Nanobody design against the Legionella pneumophila glycine cleavage system H protein

The target is the lipoyl-binding domain of the glycine cleavage system H protein from Legionella pneumophila.

Target sequence: EVTVGITDHAQELLGDMVFVELPEIGDEVSAGQELGVVESVKAASDFYAPISGVVTAVNEAVGKNPALVNHDPYHEGWLVKLK

Starting nanobody, numbered sequentially: QVQLQESGGGLVQAGGSLRLSCAASGSLSGVILMGWYRQAPGKEREFVAGILSDGRTNYADSVKGRFTISRDNAKNTVYLQMNSLKPEDTAVYYCAVIFGDYYGDVIILIALEPYWGQGTQVTVSS

Here is the predicted structure of the unmutated complex.
């Protein structure tokens, strides 16, 4: 099981997050395929699957509080788990 | 700053073959995936094929068995061999690089926007 998030550099460039669109648990994805969207006060960007797999978890806390992506992108700000 | 140079597009009859190339240069540290996407007129850009930094390959269902992605690490070049081409394969094909980083064994961090090439037209006539 692999946890996917965005780099600290990416959250810094994008700015304060206001919305995150996450996939559904059970979705099958291919590496390079769109997984969802992150949106800041400055811009919205798709994010892409870095490996092929099945979505096993999504971070509901980030859905409620997108700022977690900014504050703790490596731990609390995770987006999706793939297996 | 990464630069992507695509080549190999053109006009071909259905059933024919083409080989696309994408040479990458510049800052290549942190590449997770190099791949190909395509966009037909009036449609959204879609994933075609990708090759991970560890060599694993990945294909859209519509091209499995017909397209083969490969990489020459010495030249930082990715190829897409397209066989048994169909009119529905007609599109502008874009090379793309996805950057990211690994944090331990189980965390992958991705940069958001892929770096895109300028595109090469592939036209398959019936």
């Amino acid at each position: 099981e692999v946890t996917v998030g965005i780099t600290d550099h990416a959250q810094e460039l994008l700015g304060d997050m206001v919305f995150v669109e996450l996939p559904e648990i059970g979705d099958e994805v291919s590496a390079g395929q769109e997984l969802g969207v992150v949106e800041s006060v400055k811009a919205a960007s798709d994010f892409y699957a870095p490996i092929s797999g099945v979505v096993t978890a999504v971070n509901e806390a980030v859905g409620k509080n997108p700022a977690l992506v900014n504050h703790d992108p490596y731990h609390e700000g995770w987006l999706v788990k793939l297996k | 700053q990464v630069q992507l140079q695509e080549s190999g597009g053109g006009l071909v009859q259905a059933g024919g073959s083409l080989r696309l190339s994408c040479a990458a240069s510049g800052s290549l540290s942190g590449v997770i995936l190099m791949g190909w996407y395509r966009q037909a007129p009036g449609k959204e850009r879609e994933f075609v094929a990708g090759i991970l930094s560890d060599g694993r390959t990945n294909y859209a269902d519509s091209v499995k068995g017909r397209f083969t992605i490969s990489r020459d690490n010495a030249k930082n070049t990715v190829y897409l061999q397209m066989n048994s081409l169909k009119p529905e394969d007609t599109a502008v094909y874009y090379c793309a690089v996805i950057f990211g980083d690994y944090y331990g064994d189980v965390i992958i961090l991705i940069a958001l926007e892929p770096y895109w090439g300028q595109g090469t037209q592939v036209t398959v006539s019936s």

All structures and effects on binding described here are a model's predictions, not measurements.

The first candidate carries the nanobody mutations Ile32→Ala, Ile110→Arg and Leu112→Phe, and is far less likely to bind than the starting design, by the model. No reliable complex emerges. In the parent sequence, Ile32 rests on target Pro50, Ile110 on target Ile6, Phe47 and Pro50, and Leu112 in a largely hydrophobic patch including target Leu14 and Val38. Adding charge and bulk to this surface may disrupt the fit.

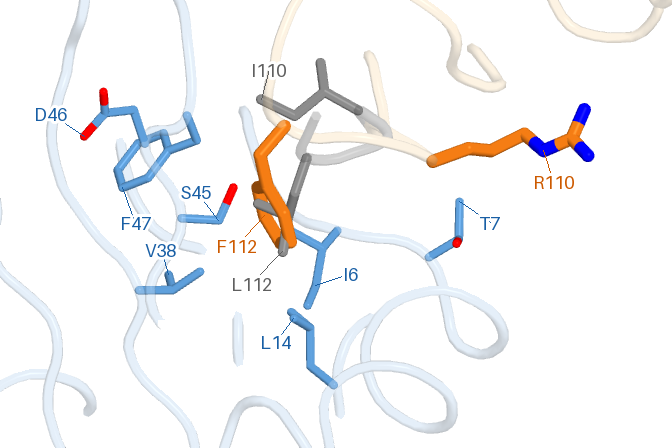
Leu112→Phe and Ile110→Arg near Ile6, Leu14 and Phe47, with old side chains gray, new ones orange and target residues blue. Throughout, dashed lines are the polar contacts of just the one model drawn; the text counts only contacts that most of the models share.

Leu33→Ile with Gly100→Leu is computed to be strongly unfavorable, leaving the binding mode uncertain. Leu33 lies against target Ala31 and Gly32, while Gly100 only grazes target Thr7. Altered branching at 33 or lost backbone freedom at 100 could be responsible.

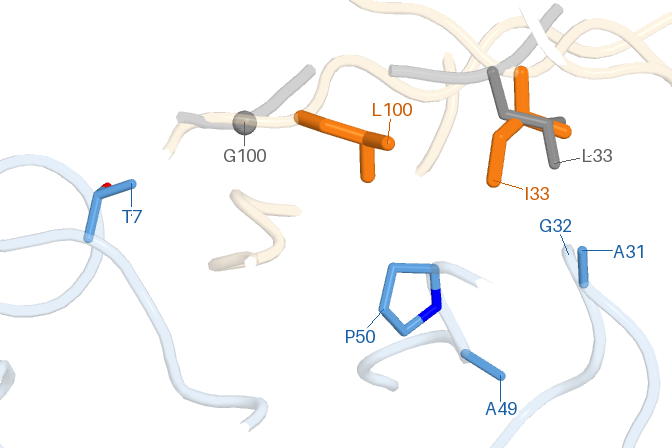
Leu33→Ile and Gly100→Leu with target Thr7, Ala31 and Gly32.

With Leu33→Ser, Asn58→Ile and Tyr103→Ala, the model finds binding much less likely and cannot place the nanobody reliably. Isoleucine cannot reproduce the side-chain hydrogen bonding of Asn58, which engages target Ser52 and the Ala31 backbone. The smaller residues at 33 and 103 also offer less surface to target Ala31 and Tyr74.

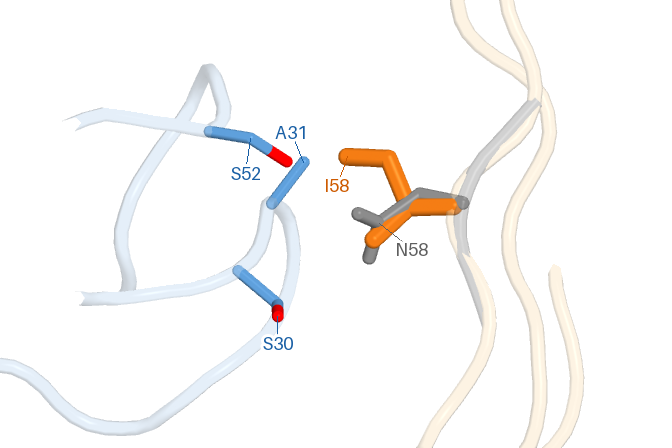
Asn58→Ile, overlaid on the parent pose, beside target Ser30, Ala31 and Ser52.

The combination of Leu33→Tyr, Tyr103→Asp and Leu109→Ser is computed to be highly unfavorable. Its pose is unresolved. Tyr103 and Leu109 both contact target Tyr74 in the parent, and small polar replacements probably cover that ring poorly.

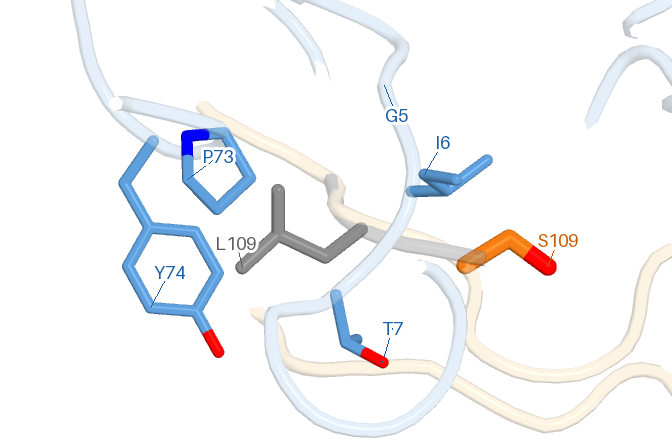
Leu109→Ser near target Gly5, Ile6, Thr7 and Tyr74.

Arg56→Tyr, Leu109→Gly and Ile110→Arg make binding far less likely, by the model, with no dependable pose. Arg56 has no persistent target contact, but Leu109 and Ile110 line target Gly5 to Thr7, where Ile110 forms backbone hydrogen bonds. A flexible glycine followed by a charged residue may loosen this strand-like pairing of the CDR3 loop.

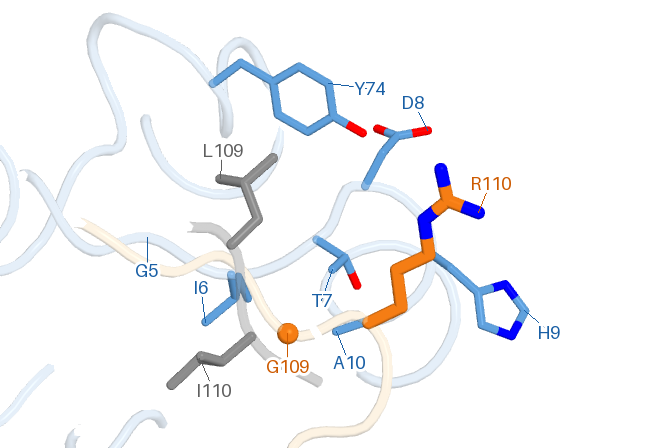
Ile110→Arg and Leu109→Gly, overlaid on the parent pose, along target Gly5, Ile6 and Thr7.

A candidate with Gly100→His, Leu109→Pro and Leu112→Ile is also much less likely to bind, by the model. No clear arrangement is predicted. Proline could distort the segment running along target Gly5 to Thr7, and isoleucine branches closer to the backbone than the leucine it replaces in the hydrophobic patch.

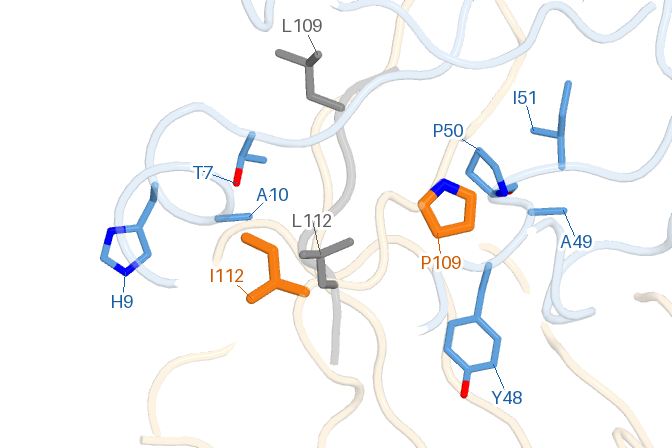
Leu112→Ile and Leu109→Pro, overlaid on the parent pose, with target Thr7, Ala10, Tyr48 and Pro50.

Together, Ile110→Gly, Leu112→Val and Glu113→Met are computed to be very unfavorable, and the docking is uncertain. Glu113 only brushes target Ser45, so the likelier cause is the nonpolar bulk removed at 110 and 112, both of which cover target Ile6 and Phe47.

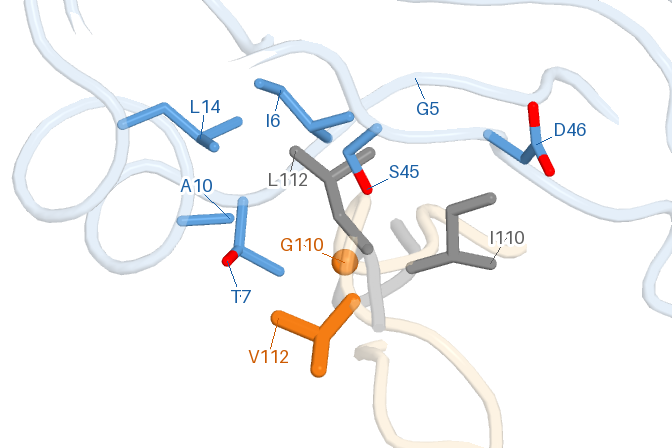
Leu112→Val and Ile110→Gly near target Ile6, Ala10 and Leu14.

For Gly100→Asp with Glu113→Asp, the computed effect is strongly unfavorable. The model settles on no pose. The original residues make only marginal contact with target Thr7 and Ser45, so contacts do not explain the result.

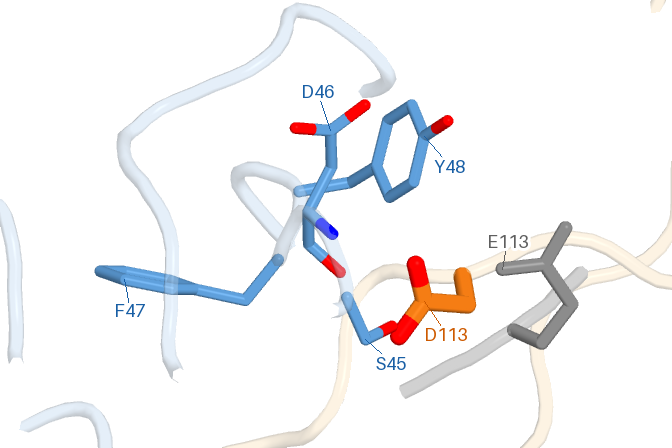
Glu113→Asp, overlaid on the parent pose, beside target Ser45 to Tyr48.

Asn58→Leu with Ile108→Val yields a candidate far less likely to bind, by the model, again without a trustworthy complex. Leucine lacks the amide that Asn58 offers target Ala31 and Ser52, and valine may reach less well toward target Val2 and Pro50.

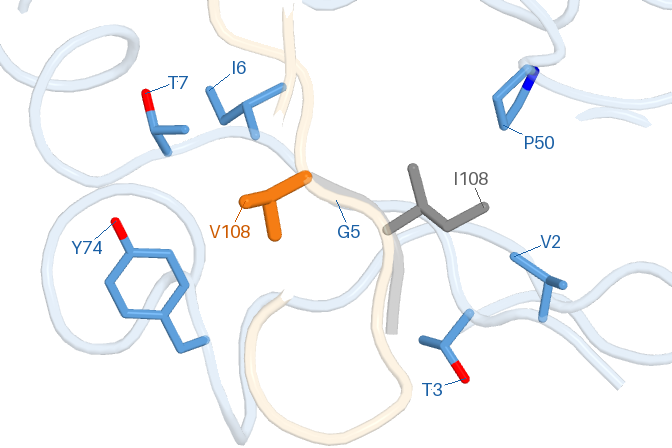
Ile108→Val near target Val2, Thr3, Gly5 and Pro50.

Tyr103→Val and Leu112→Gln are jointly computed to be unfavorable. The pose is indeterminate, but the mutations remove the ring that meets target Tyr74 and put a polar amide where leucine meets target Leu14, Val38 and Phe47.

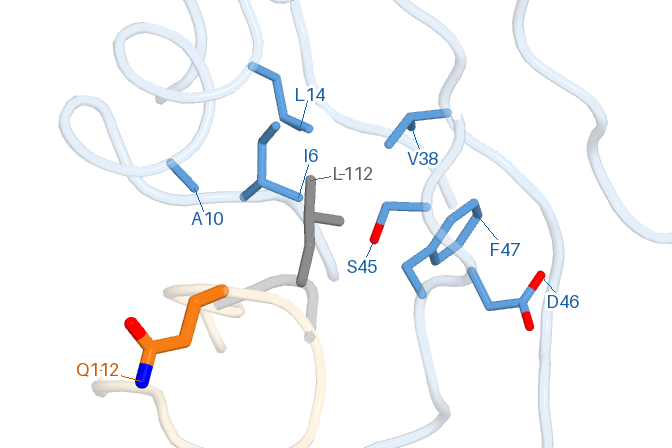
Leu112→Gln among target Ile6, Leu14, Val38 and Phe47.

With Leu52→Glu and Val106→Glu, the nanobody is more likely to bind, by the model, and this candidate becomes the parent sequence. Glu52 keeps the contact with target Ala31 and extends to target Ile51, while Glu106 preserves the backbone hydrogen bond to target Thr3. Nanobody Phe47 gains contact with target Gln33, and nanobody Tyr37 loses its packing against target Gly32. The longer reach at 52 may help, although neither mutation is tested alone.

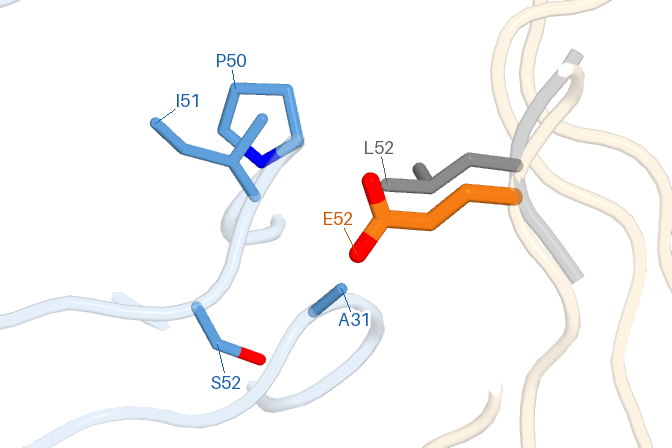
Leu52→Glu beside target Ala31, Ile51 and Ser52.

Leu33→Phe, Ile98→Leu and Ile108→Arg are computed to be favorable on this new parent, and all are carried forward. Phe33 covers target Gly32 as well as Ala31, and Leu98 adds target Pro50 to its contact with Tyr48. Arg108 leaves the site that isoleucine occupied, lying instead along target Gly5 to Thr7 and Tyr74 and hydrogen bonding to the backbone of target Pro73 and Tyr74. Nanobody Ile107 takes over the contact with target Val2, and Asp105 replaces Glu106 in pairing with target Thr3. CDR3 thus appears to slide by one residue, keeping a hydrophobic group on target Val2 while giving arginine polar partners.

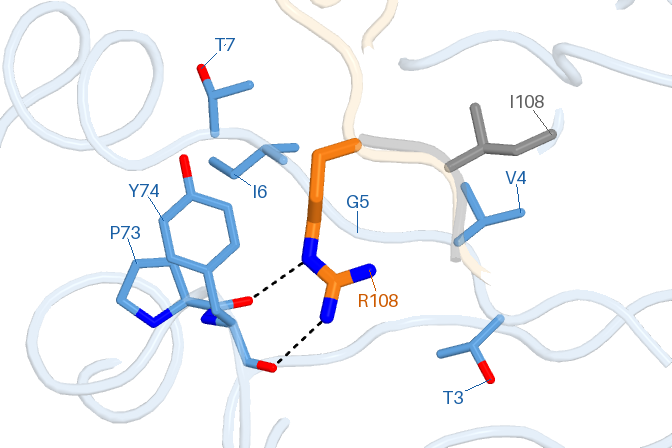
Ile108→Arg near target Gly5, Thr7, Pro73 and Tyr74.

Arg56→Trp with Leu112→Phe makes binding much less likely than for the updated parent, by the model. Position 56 only skims target Ser52 with either residue. Phe112 still reaches the hydrophobic patch, but loses contact with target Ser45 and the backbone hydrogen bond that Leu112 now makes to target Tyr48. Nanobody Leu98, Tyr103 and Leu109 lose contact with target Tyr48, Tyr74 and Phe47, respectively, suggesting that the ring displaces the loop.

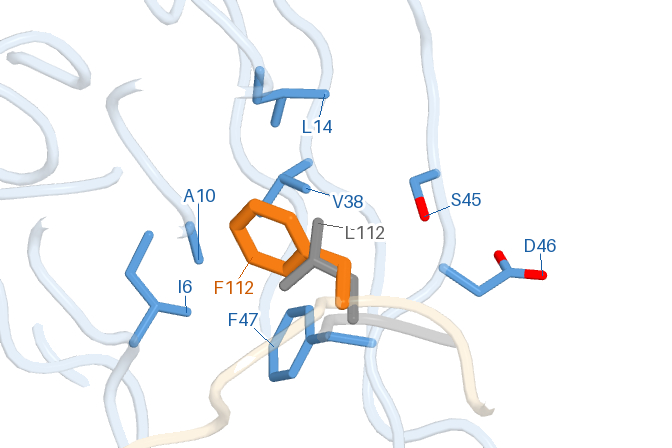
Leu112→Phe among target Leu14, Val38, Ser45 and Phe47.

The computed effect of Ser53→Arg with Asp101→Glu is favorable, and both enter the parent sequence. Position 53 makes no lasting target contact before or after, position 101 stays at the fringe of target Thr7, and nanobody Leu112 loses contact with target Ser45. These contacts do not account for the gain.

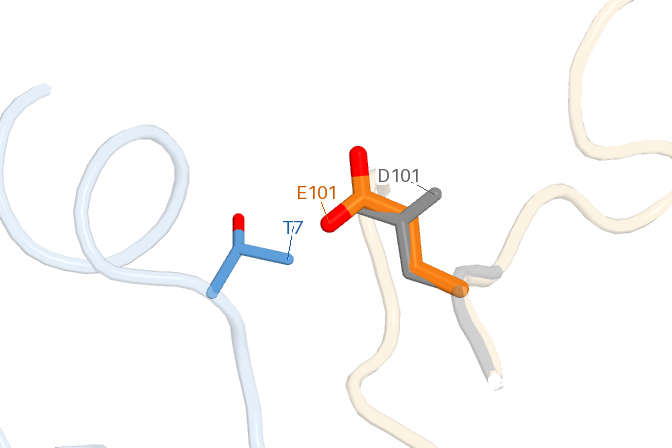
Asp101→Glu beside target Thr7.

Glu101→Trp, Leu112→Arg and Glu113→Ile leave the candidate far less likely to bind, by the model, and without a reliable pose. Arginine brings charge to the hydrophobic site of Leu112, while isoleucine cannot make the side-chain hydrogen bond that Glu113 now appears to form with target Ser45.

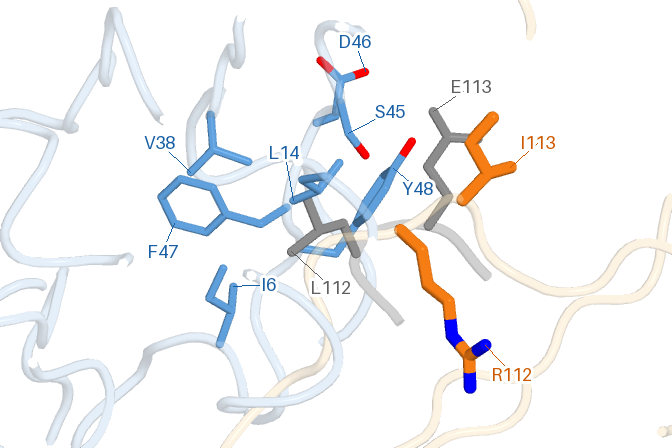
Leu112→Arg and Glu113→Ile near target Leu14, Val38, Ser45 and Tyr48.

The set Asn58→Gln, Ile107→Phe and Glu113→Gly is computed to be markedly unfavorable. Phe107 meets target Thr3 and Tyr74 instead of Val2 and Pro50, and gives up backbone pairing with target Thr3 and Gly5. Gln58 and Gly113 lose the hydrogen bonds to target Ser52 and Ser45, respectively. Nanobody Glu52, which by now also bonds to target Ser52, loses that link, and Asp105 unpairs from target Thr3. Renewed packing of nanobody Tyr37 on target Gly32 evidently does not compensate.

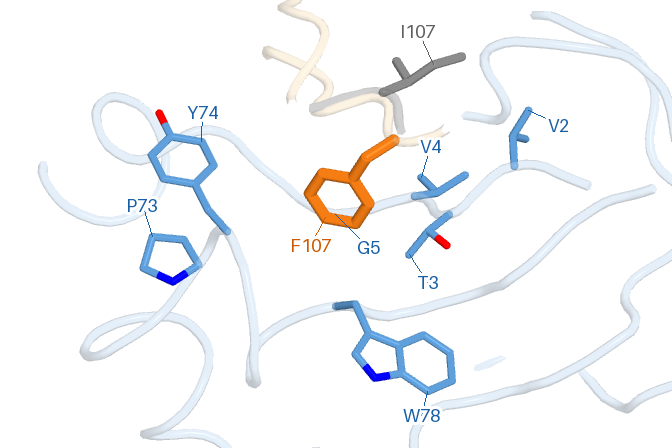
Ile107→Phe near target Val2, Thr3, Gly5 and Tyr74.

A candidate with Tyr102→Phe and Leu112→His is much less likely to bind, by the model. Position 102 loses only a faint contact with target Ile51. His112 retains the backbone bond to target Tyr48 and adds a hydrogen bond to target Ser45, but withdraws from target Ile6 and Phe47. Nanobody Leu98 and Leu109 also lose contact with target Tyr48 and Phe47. The new polar bond seems a poor exchange for this hydrophobic packing.

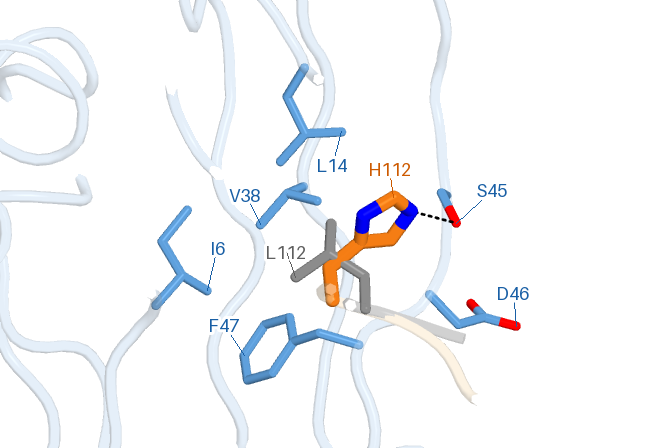
Leu112→His among target Ile6, Leu14, Ser45 and Phe47.

The best design carries Leu33→Phe, Leu52→Glu, Ser53→Arg, Ile98→Leu, Asp101→Glu, Val106→Glu and Ile108→Arg. By the model, it is far more likely to bind than the starting nanobody, and its interface is predicted with confidence.

Final sequence: QVQLQESGGGLVQAGGSLRLSCAASGSLSGVIFMGWYRQAPGKEREFVAGIERDGRTNYADSVKGRFTISRDNAKNTVYLQMNSLKPEDTAVYYCAVLFGEYYGDEIRLIALEPYWGQGTQVTVSS

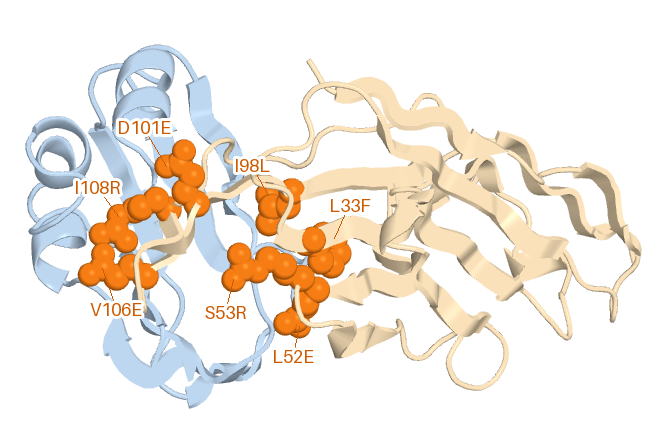
The final complex, with the target pale blue, the nanobody pale orange and side chains that differ from the start as orange spheres.

For this target, the predictions favor a CDR3 that pairs its backbone with target Thr3, Gly5 and Thr7, here through Asp105, Ile107 and Leu109. Medium-sized aliphatic side chains suit the adjoining surface: Ile107 on target Val2 and Pro50, Leu109 on target Phe47 and Pro50, Leu98 on target Tyr48 and Pro50, and Leu112 on target Ile6, Leu14, Val38 and Phe47. Target Tyr74 accommodates the ring of Tyr103 and the long side chain of Arg108, which also bonds to the target backbone. Elsewhere, Phe33 covers target Ala31 and Gly32, while polar Glu52 and Asn58 engage target Ser52 and Glu113 engages target Ser45.

The predictions argue against replacing Leu112, since every candidate with a smaller, differently branched, aromatic, polar or charged residue there fares worse. They also disfavor glycine or proline in the paired segment, a ring at 107, and changes to Asn58, Gly100, Tyr103 or Glu113. Because every candidate combines mutations, these preferences are inferred from recurring patterns and contacts rather than isolated effects.